Tuning an antibody against Caulobacter ParE

The starting design was an antibody Fv modelled with both chains resting against the plasmid stabilization protein ParE from Caulobacter. Every structure and binding effect described here was computed rather than measured.

Target sequence: MGFRLSRKADEDIIRLYVEGAGQFGEAQAERYYADLRRTLSVLAAYPFAAREHTELRPPVRIHPFRSHIIVYVVDGEDILILRVRHALEDWQRDPR

Starting design: VH: QITLKESGPTLVKPTQTLTLTCTVSGFSLTSSGVHWIRQPPGKALEWLGVILGNGDKYYNAAFMSRLTITKDNSKNQVVLTMNNMDPVDTATYYCARTEGFNLYFDYWGQGTLVTVSS VL: DIQMTQSPSSLSASVGDRVTITCKASQDISSKLAWYQQKPGKAPKLLIYDASTRFTGVPDRFSGSGYGTDFTFTISSLQPEDIATYFCQQYFLGPLTFGQGTKLEIK

Residues are numbered sequentially along each chain, and the antibody's are labelled heavy-chain or light-chain. In CDR-H3, heavy-chain F101 nestled among target G20, F24, Q28, Y32, R66 and H68, while CDR-H2 lay along the target helix carrying E19 and Q23. Both chains gathered around L88 in a target loop, and light-chain S30, K32 and F92 covered target P64. Each mutant was compared with the parent sequence, meaning the best design up to that point.

Heavy-chain Y58->V, in CDR-H2, was predicted to diminish binding. The tyrosine had lain across target H86, L88 and E89. The mutant could not be placed reliably, so its contacts were unknown, but valine was probably too short to cover that stretch of loop.

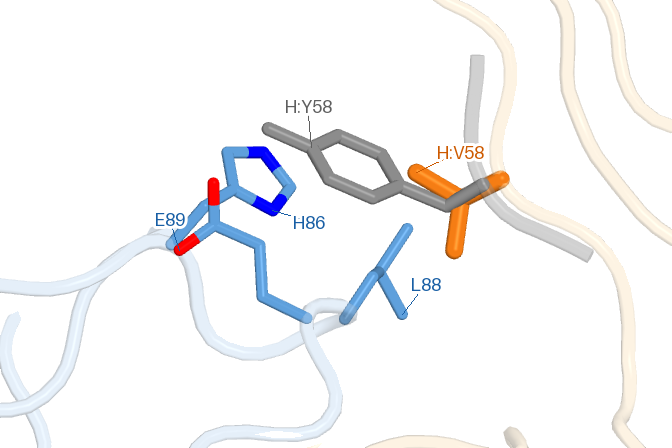
Heavy-chain Y58->V, with the old side chain in gray, the new one in orange and target H86, L88 and E89 in blue. In every panel, a dashed line is a polar contact in that particular model; only those that persist from model to model count as bonds in the text.

Heavy-chain L103->H, in CDR-H3, scored below the parent sequence. Histidine touched target S67 and L88 as leucine had, but nearby heavy-chain F101 lost target G20, F24 and H68. The ring may have unsettled the loop, at a cost that added contacts with target S67 and I62 did not repay.

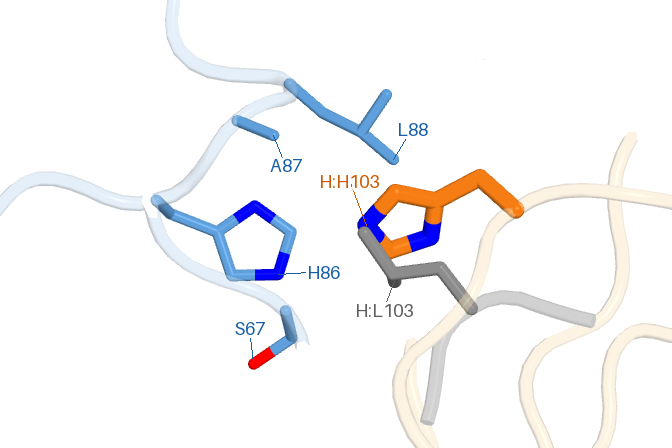
Heavy-chain L103->H beside target S67, H86, A87 and L88.

With heavy-chain N102->D, the antibody was expected to be a weaker binder. A hydrogen bond to target R66 became a salt bridge and heavy-chain L103 reached target H86, but heavy-chain F101 slipped away from target G20 and H68. Charged groups must shed water to pair, and that cost, along with the disturbed packing, may have outweighed the attraction.

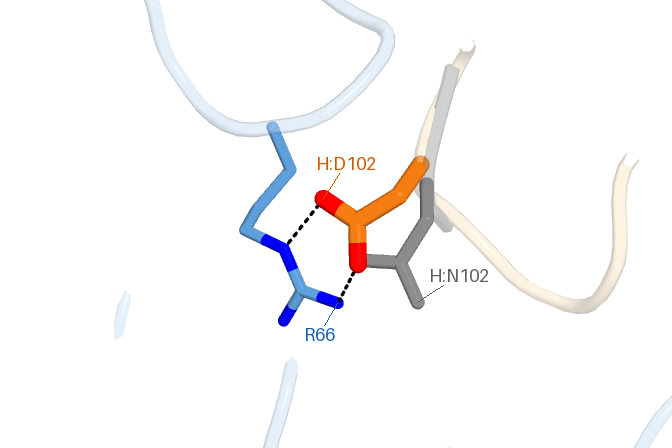
Heavy-chain N102->D with target R66.

Light-chain G94->L, in CDR-L3, was predicted to be very harmful. The glycine backbone had hydrogen-bonded to the backbone of target A87. No trustworthy pose emerged for the mutant, though such a close approach between backbones plausibly left too little room for leucine.

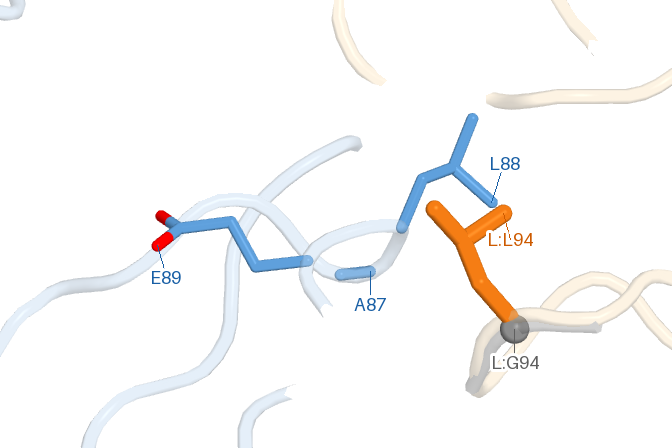
Light-chain G94->L laid onto the parent's pose, with target A87, L88 and E89.

The heavy-chain L103->Y mutant scored below the parent sequence. Tyrosine kept target L88, gave up S67 and hydrogen-bonded to H86, and new polar contacts formed elsewhere with target Q23 and R51. However, heavy-chain W47 lost target L88, and heavy-chain F101 lost target G20 and F24. As with histidine, a ring here seemed to spoil the surrounding packing.

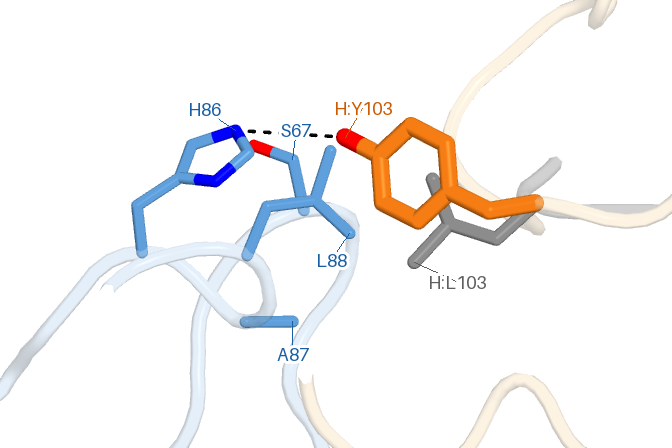
Heavy-chain L103->Y with target S67, H86, A87 and L88, the old binder laid onto the new pose.

Heavy-chain F101->Y was predicted to boost binding, and this mutant became the parent sequence. The ring still rested against target F24, Y32 and R66, and the backbone hydrogen bond to target S67 survived, while contacts with target G20, Q28 and H68 were absent from this model. A hydroxyl might suit this partly polar pocket, but no new contact explained the gain.

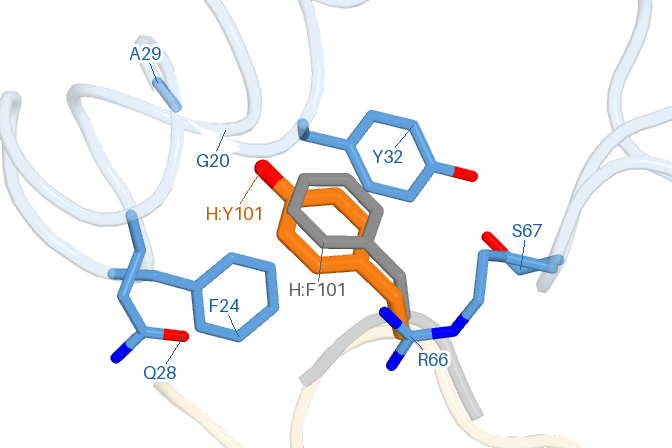
Heavy-chain F101->Y among target G20, F24, Q28, A29, Y32, R66 and S67.

Heavy-chain G53->W, in CDR-H2, scored about level with the parent sequence and was not kept. Where glycine had only grazed target Q23, tryptophan spread over E19, Q23 and F24, and neighbouring residues added hydrogen bonds to that helix. Meanwhile heavy-chain N54 and Y101 lost their packing against target Q23 and R66, respectively, so gains and losses may have cancelled.

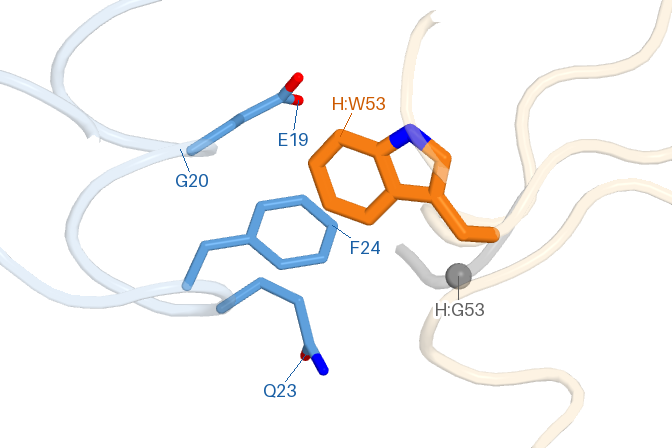
Heavy-chain G53->W beside target E19, G20, Q23 and F24.

The heavy-chain D56->K mutant was expected to be a stronger binder, and the replacement was carried forward. In the parent, this CDR-H2 aspartate had formed a salt bridge with target R15 but also sat near the negative charge of target E19. Lysine gave up the first pairing and bridged to E19 instead. Turning that repulsion into attraction was the likely benefit.

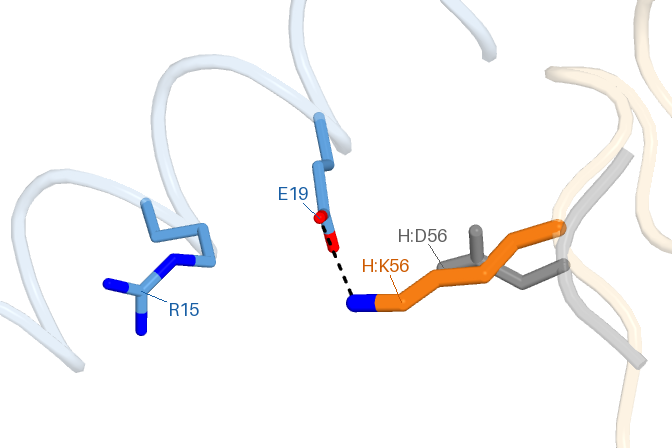
Heavy-chain D56->K with target R15 and E19.

Heavy-chain G53->R was predicted to diminish binding sharply. Arginine leaned on target F24, and the backbone hydrogen bond that glycine made to target Q23 in this parent disappeared. Heavy-chain Y101 lost target G20 and F24, along with its backbone bond to S67, although it still touched that serine. Since tryptophan had been tolerated, size alone was an unlikely cause. Arginine may instead have competed with the tyrosine for its site.

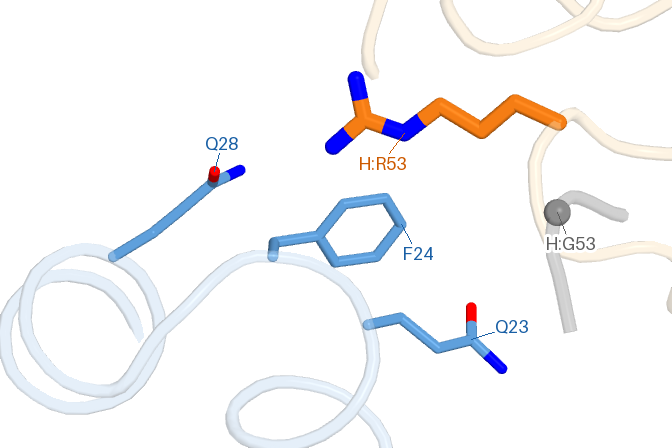
Heavy-chain G53->R beside target Q23, F24 and Q28.

Heavy-chain L52->D was predicted to be harmless but no help, leaving the parent sequence unchanged. Leucine had made only glancing contact with target Q23 and H86. Aspartate settled against Q23 with a hydrogen bond, and heavy-chain N54 gained another to the backbone of target E19. These bonds perhaps did little more than replace bonds to water.

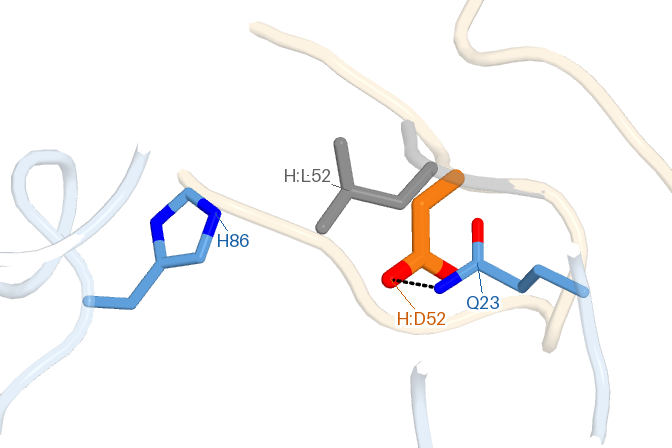
Heavy-chain L52->D with target Q23 and H86.

Light-chain K32->M, in CDR-L1, scored above the parent sequence and joined the two replacements already kept. Methionine preserved the contact with target P64 and also lay against target R66. It has much of lysine's reach without the positive charge, which probably made it a better neighbour for arginine.

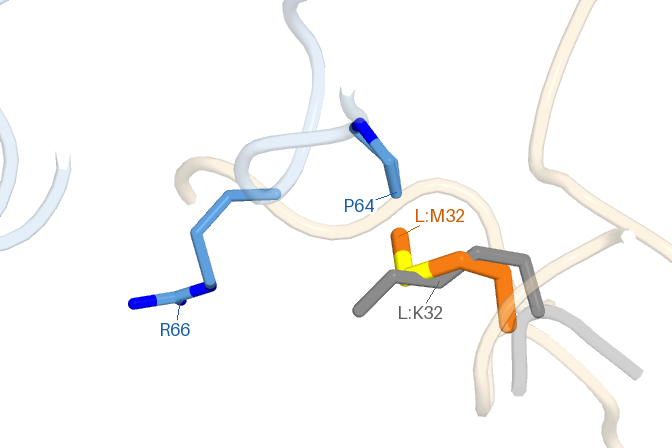
Light-chain K32->M beside target P64 and R66.

Heavy-chain L103->D left predicted binding about the same and was not adopted. Aspartate touched target S67 and L88, just as leucine did. The two differ greatly in polarity but share a compact, branched shape. Set beside histidine and tyrosine, this suggested that shape mattered more here than hydrophobicity.

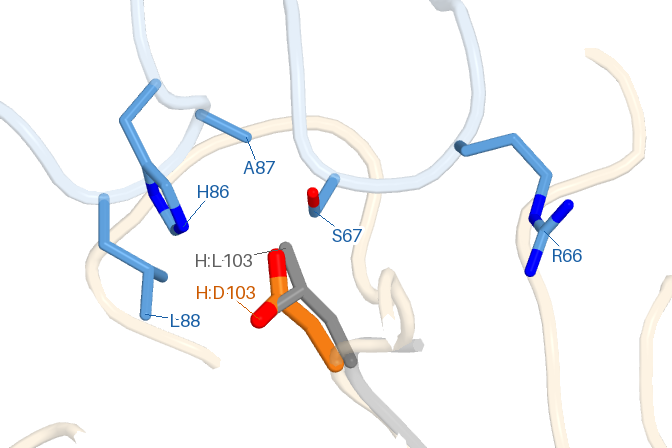
Heavy-chain L103->D among target R66, S67, H86, A87 and L88.

Light-chain G94->S scored on a par with the parent sequence, so glycine stayed. Serine retained the backbone hydrogen bond to target A87 and added contact with target L88. There was apparently space for a small side chain, though little reward for filling it.

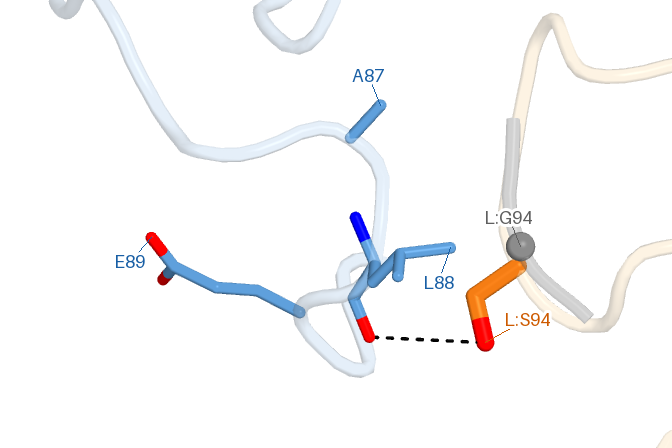
Light-chain G94->S with target A87, L88 and E89.

Heavy-chain Y101->R was expected to give a weaker binder. Arginine held on to target F24, Y32 and the S67 backbone, touched H68 and hydrogen-bonded to the backbone of target L16. It lost target G20, Q28 and R66, however, and heavy-chain G53 and N54 lost their backbone bonds to target Q23. A flexible, charged side chain probably filled this pocket less well than an aromatic ring.

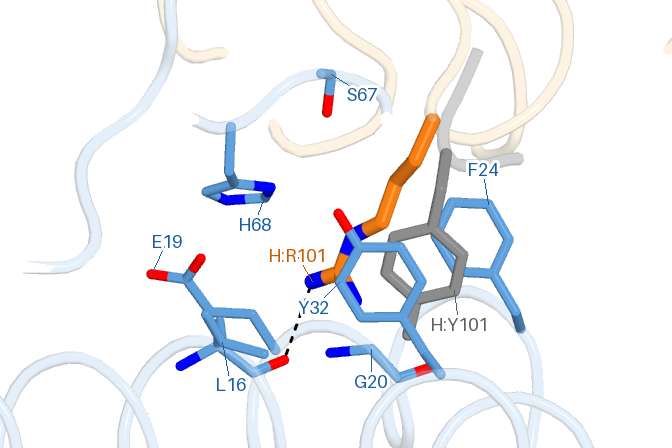
Heavy-chain Y101->R among target L16, E19, G20, F24, Y32, S67 and H68.

For heavy-chain V50->I, in CDR-H2, the predicted effect was neutral, and the parent sequence stood. Isoleucine's extra carbon turned a marginal contact with target L88 into a closer one. Several antibody side chains already surrounded that leucine, so another may have had little to add.

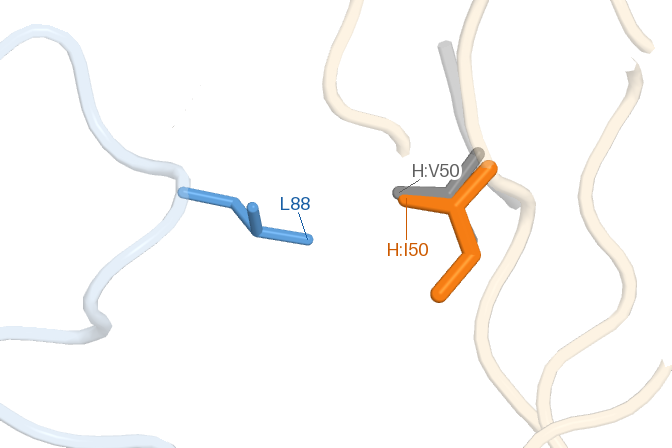
Heavy-chain V50->I next to target L88.

Light-chain S30->I, in CDR-L1, scored far below the parent sequence. Both side chains rested on target P64, and the contacts did not account for the drop. A bulkier, nonpolar residue may have fitted this loop poorly, but that remained a guess.

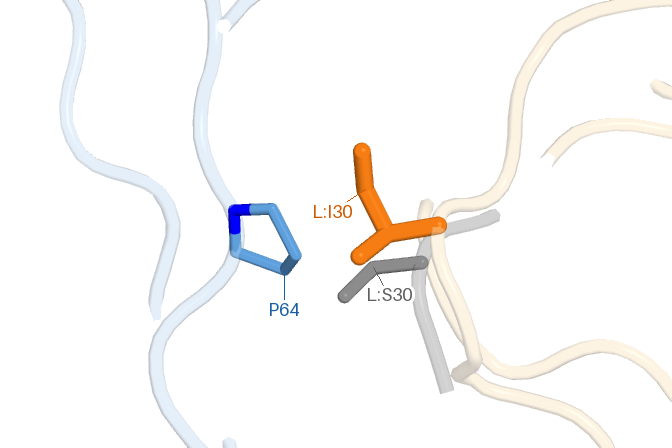
Light-chain S30->I next to target P64.

The heavy-chain Y101->I mutant was expected to be a much weaker binder. Isoleucine reached only target Y32 and R66, losing G20, F24, Q28 and the backbone bond to S67. Heavy-chain N102 and light-chain M32 both let go of target R66, and heavy-chain G53 lost its bond to target Q23. The shorter, branched side chain apparently could not span the pocket or hold its neighbours in place.

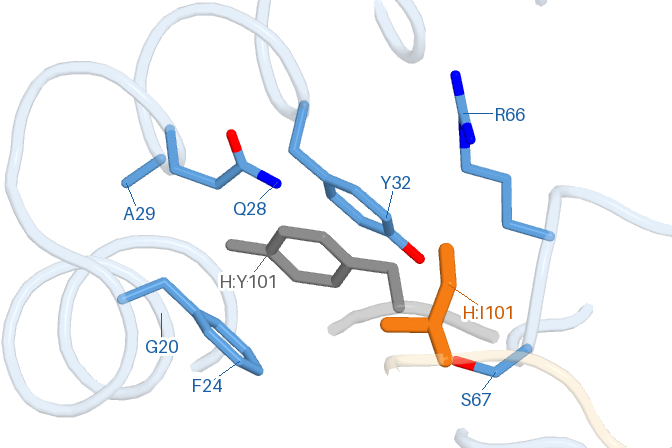
Heavy-chain Y101->I among target G20, F24, Q28, A29, Y32, R66 and S67.

The best design overall carried heavy-chain F101->Y + heavy-chain D56->K + light-chain K32->M. It was expected to be a far stronger binder than the starting design, and its interface was modelled with confidence.

Final design: VH: QITLKESGPTLVKPTQTLTLTCTVSGFSLTSSGVHWIRQPPGKALEWLGVILGNGKKYYNAAFMSRLTITKDNSKNQVVLTMNNMDPVDTATYYCARTEGYNLYFDYWGQGTLVTVSS VL: DIQMTQSPSSLSASVGDRVTITCKASQDISSMLAWYQQKPGKAPKLLIYDASTRFTGVPDRFSGSGYGTDFTFTISSLQPEDIATYFCQQYFLGPLTFGQGTKLEIK

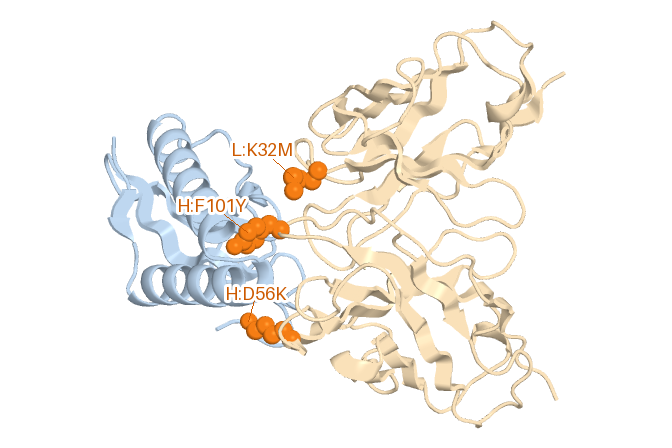
The whole final complex, with the target in pale blue, the antibody in pale orange and the side chains that differ from the start as orange spheres.

Against this face of ParE, the predictions favored an aromatic anchor at heavy-chain 101, with tyrosine the best of those tried, seated against target F24, Y32 and R66 and bonded to the backbone of target S67. They also favored a positive charge at heavy-chain 56 opposite target E19, and tyrosine at heavy-chain 58 across target H86, L88 and E89. Around target R66 they preferred neutral partners, namely methionine at light-chain 32 and asparagine at heavy-chain 102.

Elsewhere they favored modest side chains: leucine or aspartate at heavy-chain 103, glycine or serine at light-chain 94, and serine over isoleucine at light-chain 30. The replacements to avoid included rings at heavy-chain 103, arginine at heavy-chain 53 and a bulky residue at light-chain 94. Extra hydrogen bonds or salt bridges brought no predicted benefit when they came at the expense of the aromatic anchor's packing.